Designing a nanobody against a plasmid stabilization protein

A glutamate stands on a short strand near the start of the target, a plasmid stabilization protein from Opitutae. The starting nanobody lays its CDR3 loop along this strand, while CDR2 rests on neighbouring helices. Every structure and outcome here is a computed prediction, and none has been measured experimentally.

The target sequence: MGFEVILSAQAGRDLESIVRFLAQRNPAAAERLGNALIDDALSLADFPHRGGLLRERPGFRRIVHRPWFVILYRVDETRALVEIVRFWDARQDPAALAGLSLVQE

The starting nanobody: QVQLVESGGGLAQAGGSLRLSCAASGRTISGLTMAWFRQPPGKEREFVAAGYGSGIYTYYADSVKGRFTISRDNAKNTVYLQMNSLKPEDTAVYYCAAAESLNIRYEEFYRYWGQGTQVTVSS

Predicted complex (target, then binder):
Amino acid sequence: MGFEVILSAQAGRDLESIVRFLAQRNPAAAERLGNALIDDALSLADFPHRGGLLRERPGFRRIVHRPWFVILYRVDETRALVEIVRFWDARQDPAALAGLSLVQE
Amino acid sequence: QVQLVESGGGLAQAGGSLRLSCAASGRTISGLTMAWFRQPPGKEREFVAAGYGSGIYTYYADSVKGRFTISRDNAKNTVYLQMNSLKPEDTAVYYCAAAESLNIRYEEFYRYWGQGTQVTVSS
Repeated sequence: MGFEVILSAQAGRDLESIVRFLAQRNPAAAERLGNALIDDALSLADFPHRGGLLRERPGFRRIVHRPWFVILYRVDETRALVEIVRFWDARQDPAALAGLSLVQE
Repeated sequence: QVQLVESGGGLAQAGGSLRLSCAASGRTISGLTMAWFRQPPGKEREFVAAGYGSGIYTYYADSVKGRFTISRDNAKNTVYLQMNSLKPEDTAVYYCAAAESLNIRYEEFYRYWGQGTQVTVSS
């Protein structure tokens, strides 16, 4: 059994907003996108450290769902918990992406 | 604290349809993962379907995929399971459950459970 994955209240709102925006133009694509974003978040149950650590937000990690959806999260090893903090559409908010630099080796 | 009450169970013929309802009270189902589990006679309880949000994410057990649809009405604080193309092996007590986790297939992450409603499918 992997890590428990939960959404913050803001991440839930982010996801609803992303999916709702696309659904106005292409409902089938919106459904596929919502499922895909949740599936990526759920992959962190088995691979909680697959996202790189952020320089500007100590303890936070990110993964990218193509084409440019950023998933910001943190890992609580003691509780075996992954909390999804934000979903971003980088094309609609490029300044948010700029503040998410990874820690270099 | 969430209380869940299932309804809509009963007897159906093979190939028929039933719609289960799960009325929630105590708090809103917004932001909760809502799921259906079932316990066939003499077997362990098993996952059927789960959903998050207003239909953002749904997931189905392979045995019901394409035949069952989970949905919700947040205004009525109610979750539904539309069961089509019923088979005798769908006979079980069906339980509604709720969790704060996205780990939707594992019953140990569900904090709130209903009492169950019997579904019987005759051949």

Numbering runs sequentially along each chain and follows no antibody scheme. Residues belong to the binder unless marked as the target's. Each mutant is built on and compared with the working design, the best so far.

What does G53R+E100Q do? G53 in CDR2 grazes target E16, and E100 in CDR3 grazes target I6. Predicted affinity is about unchanged, so neither edit is kept. R53 lies against target G12 and forms a salt bridge with target E16, but S54 loses its backbone hydrogen bond to that glutamate, perhaps cancelling the gain.

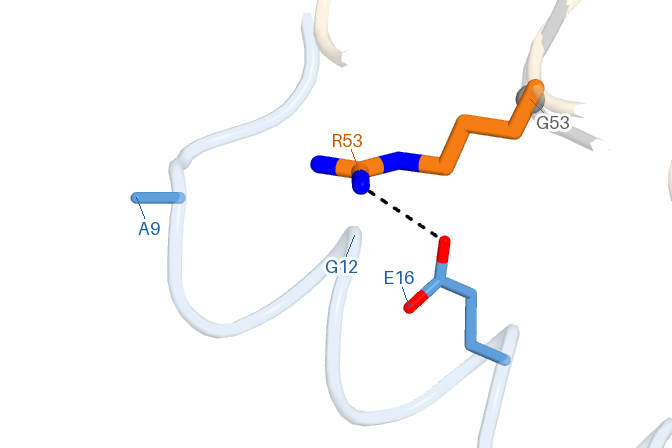
G53R beside target A9, G12 and E16, with the old side chain gray, the new one orange and target residues blue. Here and below, any dashes link polar atoms that lie close in one sampled model; the text goes by what most predictions agree on, which may be fewer bonds.

How does I56A+S101D fare? I56 in CDR2 rests on target L15, E16, V19 and G34, and S101 in CDR3 on target E4, the strand glutamate. The calculation strongly disfavors the pair and finds no reliable pose. Alanine may leave a greasy patch uncovered, and aspartate may repel target E4.

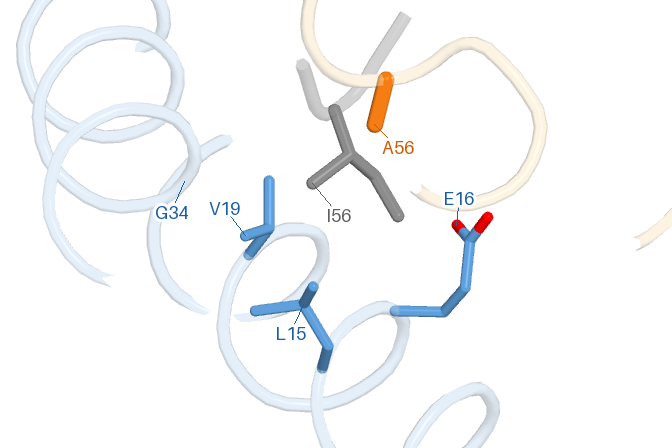
I56A overlaid on the earlier pose, near target L15, E16, V19 and G34.

What about L102T? L102 in CDR3 pairs its backbone with target V5 and lays its side chain on target V5, L7 and L42. The modelled interface deteriorates sharply, leaving no dependable placement. Threonine is shorter and more polar, so it probably cannot fill this hydrophobic spot.

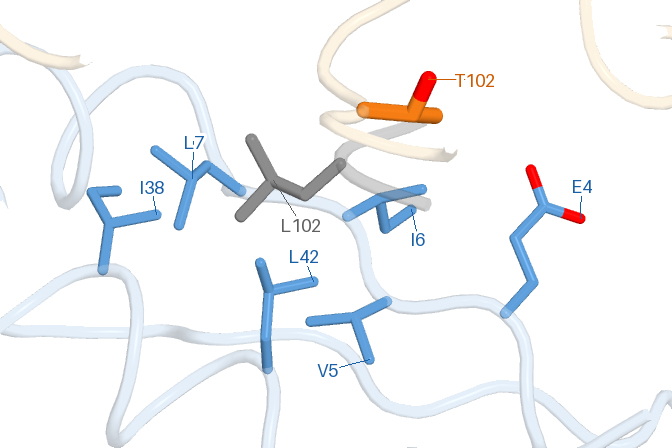
L102T overlaid on the earlier pose, among target E4, V5, I6, L7, I38 and L42.

What follows from G53P+S101A? G53 brushes target E16, and S101 leans on target E4. This mutant underperforms badly in silico and cannot be docked with confidence. Proline could distort CDR2 where glycine allows freedom, though the two effects are not separated.

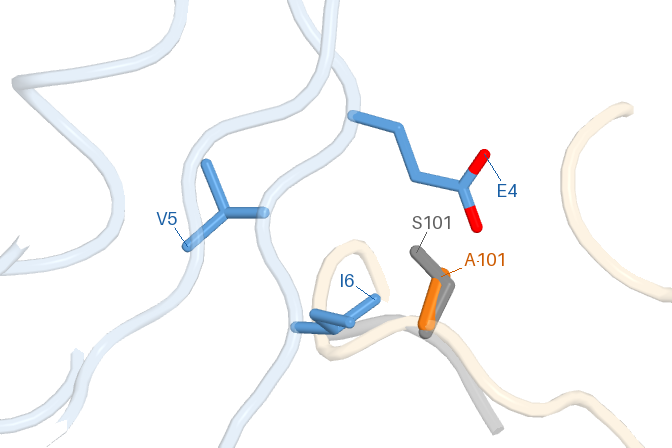
S101A beside target E4, V5 and I6.

How does Y52L+I56L compare? In CDR2, Y52 touches target L7, and I56 covers the helical patch around target L15 and V19. Predicted affinity decreases, and the pose is uncertain. Both replacements are hydrophobic, so shape may matter at one or both positions.

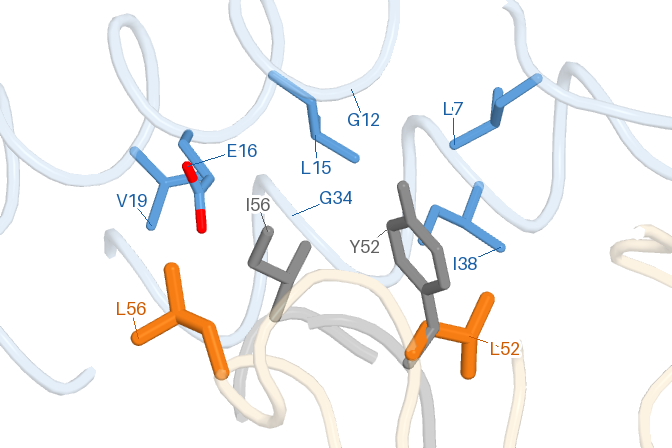
Y52L and I56L with target L7, G12, L15, E16, V19, G34 and I38.

What happens with I56Y, at the position touching target L15, E16, V19 and G34? The modelled interface improves, and this becomes the working design. Y56 keeps target L15, V19 and G34, reaches target E31 and I38, and makes a backbone hydrogen bond to target N35. The broader ring seems to cover more of the helices, outweighing the loss of the S54 bond to target E16.

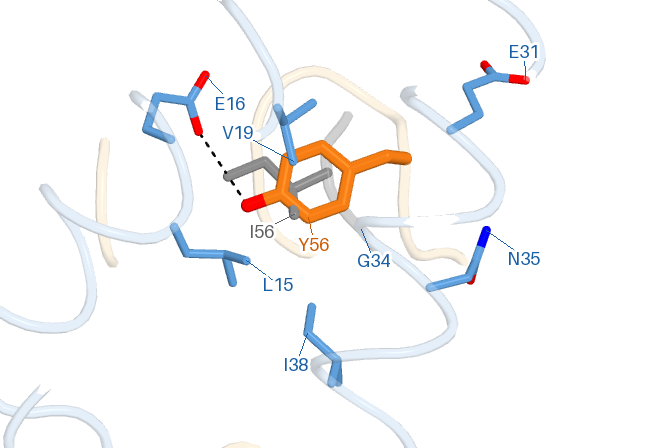
I56Y among target L15, E16, V19, E31, G34, N35 and I38.

What does S101H+F109K bring? Both original CDR3 residues sit against target E4. The pair is expected to hurt greatly, and no trustworthy pose emerges. Histidine may crowd the strand, or lysine may poorly replace the ring.

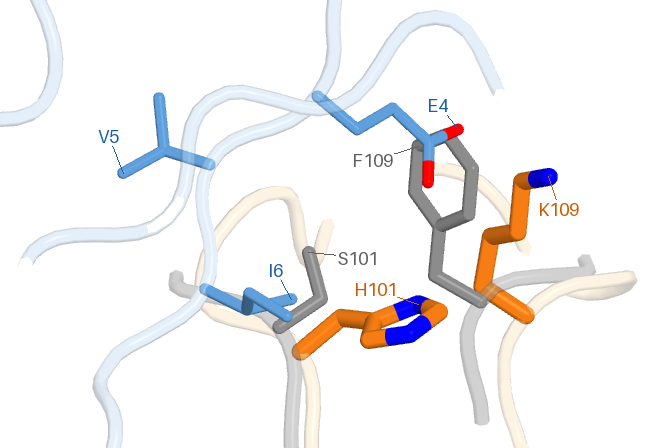
S101H and F109K near target E4, V5 and I6.

How does Y57G+T58Q+Y106P fare? Y57 in CDR2 began against target N35 and I38, hydrogen bonded to target D39, while T58 and Y106 have no steady contact. The calculation favors this mutant, and all three edits carry forward. G57 makes a backbone hydrogen bond to target N35, Q58 skims that residue, and P106 stays clear of the target. Glycine may let the loop settle against the helix, but the credit cannot be divided.

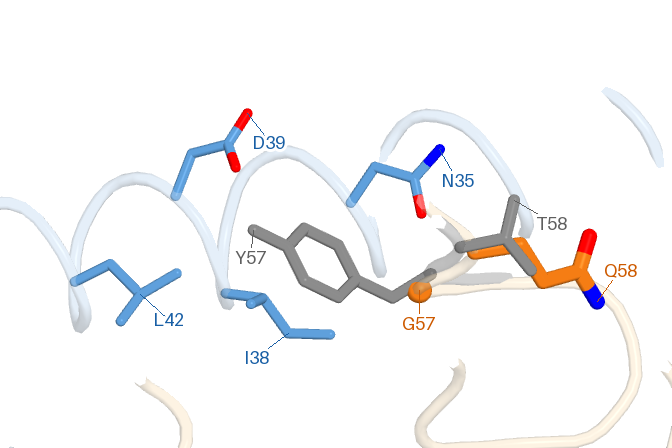
Y57G and T58Q beside target N35, I38, D39 and L42.

What about S30A+Y59E+F109Y? S30 in CDR1 grazes target E16, Y59 in CDR2 hydrogen bonds to target D39, and F109 touches target E4. Predicted affinity falls steeply, with no convincing pose. One plausible cause is that E59 puts a negative charge near the target aspartate.

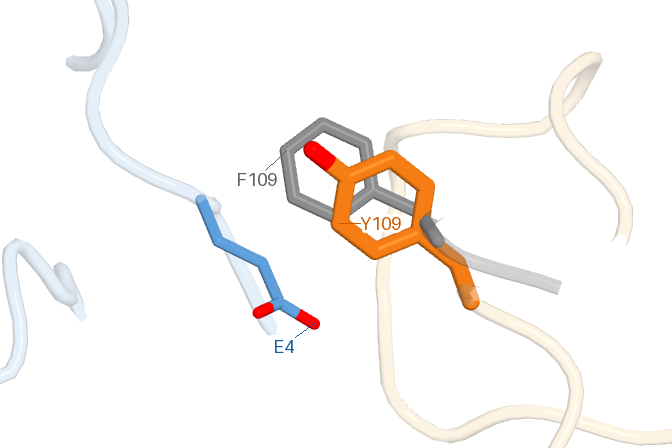
F109Y next to target E4.

What comes of S54K+I104F? Neither S54 in CDR2 nor I104 in CDR3 now has a steady contact. The mutant outperforms the working design in silico and replaces it. F104 reaches target L42, while K54 makes no lasting contact. The added hydrophobic cover is the likelier explanation, although the edits arrive together.

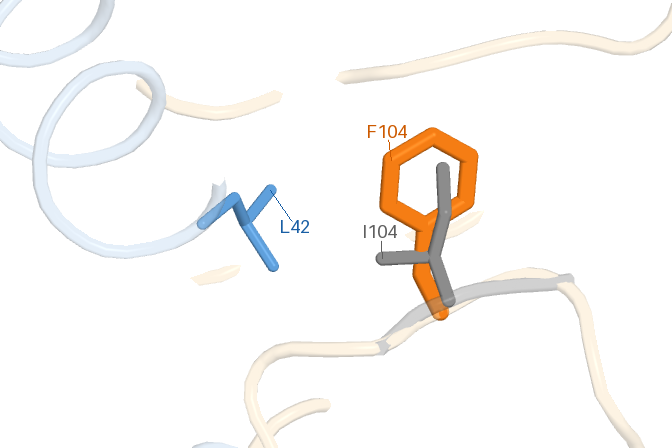
I104F next to target L42.

How does Y56R+F109Y compare? Y56 spans the helical patch from target L15 to I38, and F109 rests on target E4. The calculation heavily disfavors it. The nanobody adopts a different pose, with R56 only skimming target E4, V5, L42, A45 and D46, and Y109 on target E31. A charged side chain probably suits the largely hydrophobic patch poorly.

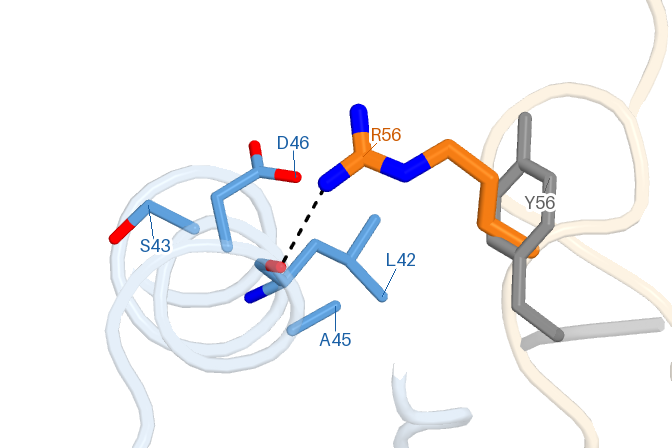
Y56R near target L42, S43, A45 and D46, with the old binder overlaid on the new pose.

What does N103K+F109Y do? N103 in CDR3 hydrogen bonds to the backbone of target F3 and V5 and, like F109, touches target E4. The modelled interface deteriorates. Y109 still meets target E4, but K103 keeps only the bond to target F3. Despite gains elsewhere, Y56, Y59 and F104 each lose a contact. Asparagine's amide can both donate and accept hydrogen bonds, which likely suits a strand edge better than lysine does.

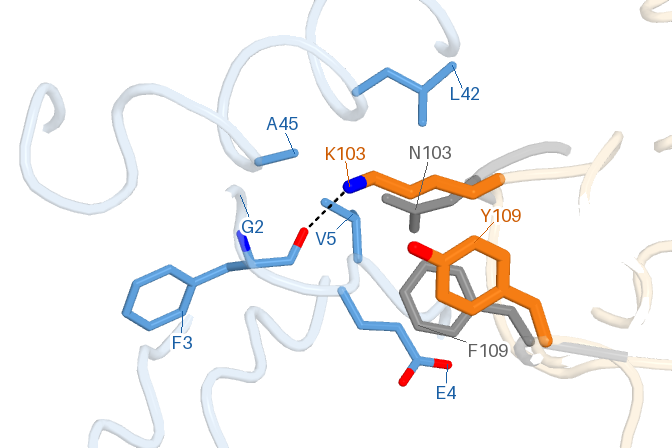
N103K and F109Y with target G2, F3, E4, V5, L42 and A45.

What happens with Y56F+F109R, which alters the ring on the helices and the ring on target E4? Predicted affinity decreases. F56 keeps the tyrosine's contacts and adds target E16, and R109 forms a salt bridge with target E4. However, N103 lets go of target F3 and E4, and F104 leaves target L42, suggesting that the cost lies in a shifted CDR3.

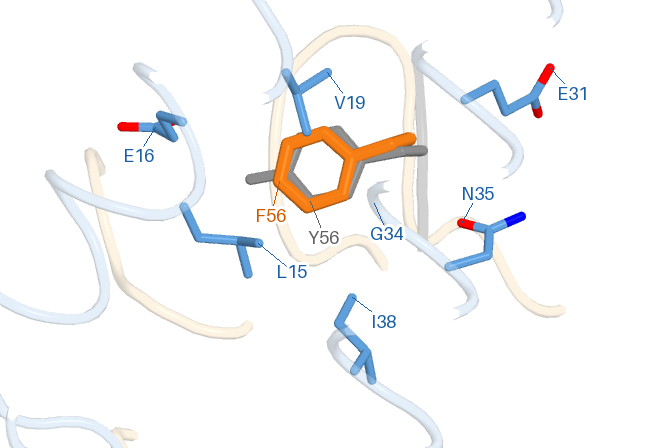
Y56F among target L15, E16, V19, E31, G34, N35 and I38.

How does Y56I+G57Y fare? Y56 covers the helical patch, and G57 bonds through its backbone to target N35. Restoring these starting residues is expected to hurt. I56 touches target L15, E16 and V19 and makes a backbone bond with target N35. Y57 lies on target N35 and I38, while Y52 loses target I38, so the returning ring may displace its neighbours.

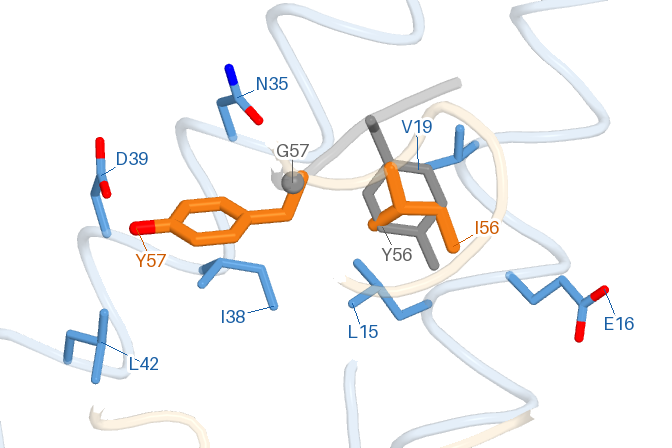
Y56I and G57Y with target L15, E16, V19, N35, I38, D39 and L42.

What about Y52E+G57D+N103Q? Y52 now rests on target I38, G57 bonds to target N35, and N103 holds the strand's backbone. The mutant performs far worse in silico and yields no reliable pose. Two new acids approach a surface carrying target D39, and glutamine may be too long for the strand bonds.

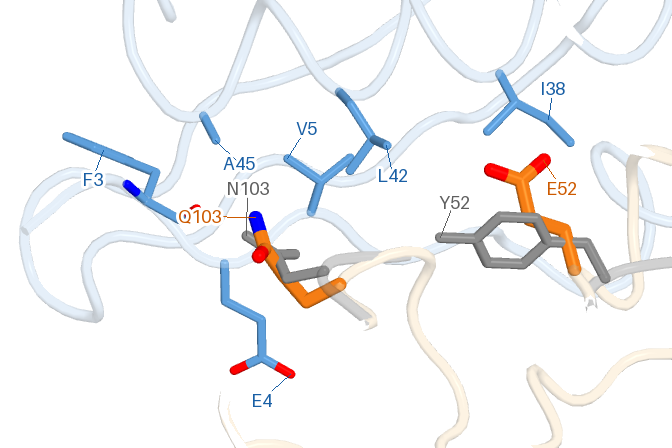
Y52E and N103Q overlaid on the earlier pose, near target F3, E4, V5, I38, L42 and A45.

What follows from G55K+G57Q+N103V? G55 in CDR2 brushes target E31, G57 bonds to target N35, and N103 to target F3 and V5. The modelled interface deteriorates severely, and placement is uncertain. Valine's side chain cannot hydrogen bond, and replacing two glycines may strain CDR2.

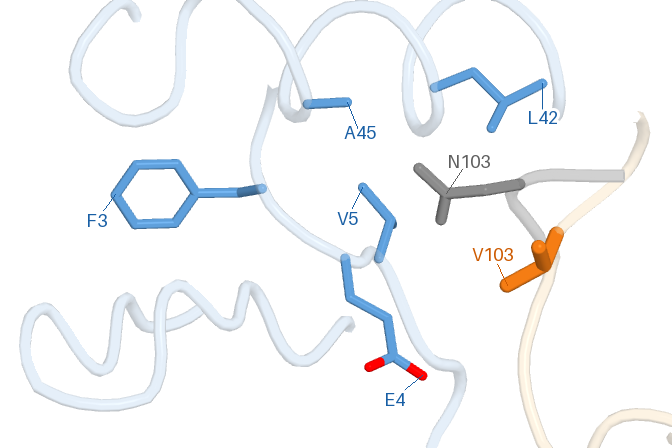
N103V overlaid on the earlier pose, near target F3, E4, V5, L42 and A45.

What does F109K do alone, in place of the ring on target E4? The calculation disfavors it. K109 makes a salt bridge with that glutamate, and E100 gains contacts with target I6 and L7, but N103 loses target F3 and E4, and Y59 loses target D39. As with arginine, the charge pair seems to come at the expense of the loop's fit.

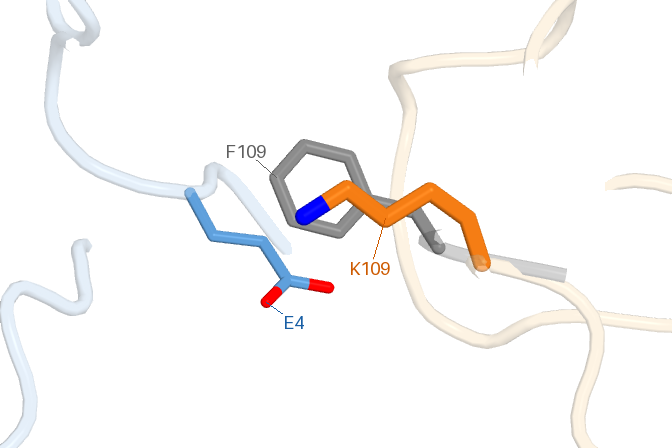
F109K next to target E4.

How does K54S+Y56I compare? K54 has no steady contact, while Y56 touches target L15, V19, E31, G34 and I38. Predicted affinity stays about level, and the working design stands. Here I56 reaches all the same residues. This suggests that the lysine matters little, and that the tyrosine at 57 caused the loss with Y56I+G57Y.

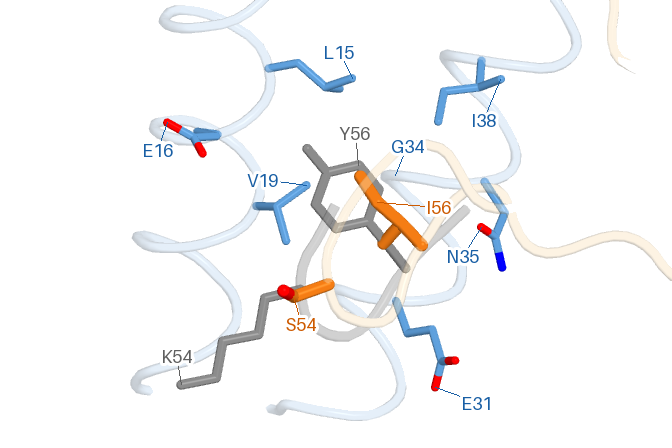
Y56I and K54S with target L15, E16, V19, E31, G34, N35 and I38.

What comes of M34V+S101A? M34 in CDR1 has no steady contact, and S101 touches and hydrogen bonds to target E4. Predicted affinity increases, and both edits are kept. A101 still touches target E4 without the bond, and V34 stays off the target, so the contacts do not explain the gain. Alanine's presence here does point to proline as the likelier problem in G53P+S101A.

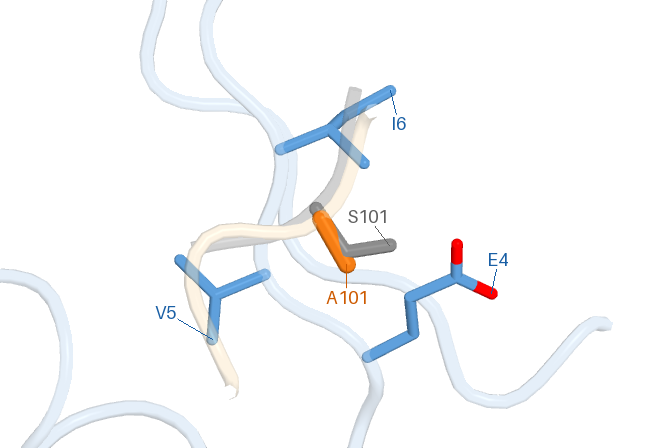
S101A beside target E4, V5 and I6.

This mutant is the best design overall, with a confidently modelled interface, and the calculation favors it far above the start. It carries M34V+S54K+I56Y+Y57G+T58Q+S101A+I104F+Y106P.

The final sequence: QVQLVESGGGLAQAGGSLRLSCAASGRTISGLTVAWFRQPPGKEREFVAAGYGKGYGQYYADSVKGRFTISRDNAKNTVYLQMNSLKPEDTAVYYCAAAEALNFRPEEFYRYWGQGTQVTVSS

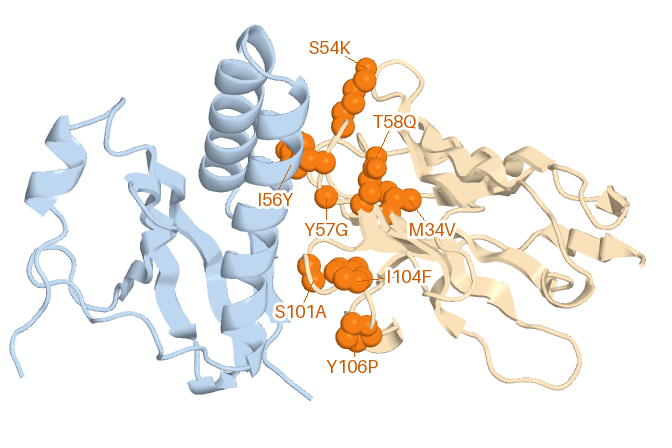
The whole final complex, with the target pale blue, the binder pale orange and side chains that differ from the start as orange spheres.

What, then, does this target want? Along its strand, the predictions favor leucine at 102, pairing with the backbone of target V5 and covering target L7 and L42, and asparagine at 103, bonding to the backbone of target F3 and V5. They favor phenylalanine at 104 on target L42, with a small residue at 101 and phenylalanine at 109 against target E4. In the final model, R111 supplies a salt bridge to that glutamate and E108 touches target M1.

On the helices, the predictions favor tyrosine at 52 against target L7 and I38, a sizeable uncharged side chain at 56, and glycine at 57 beside target N35. Tyrosine serves at 56, as does isoleucine in the later background. They weigh against threonine at 102 and lysine at 109, each tested alone. With less certainty, since these come in combinations, they discourage alanine or arginine at 56, proline at 53, replacing N103, and new acids facing target E4 or D39.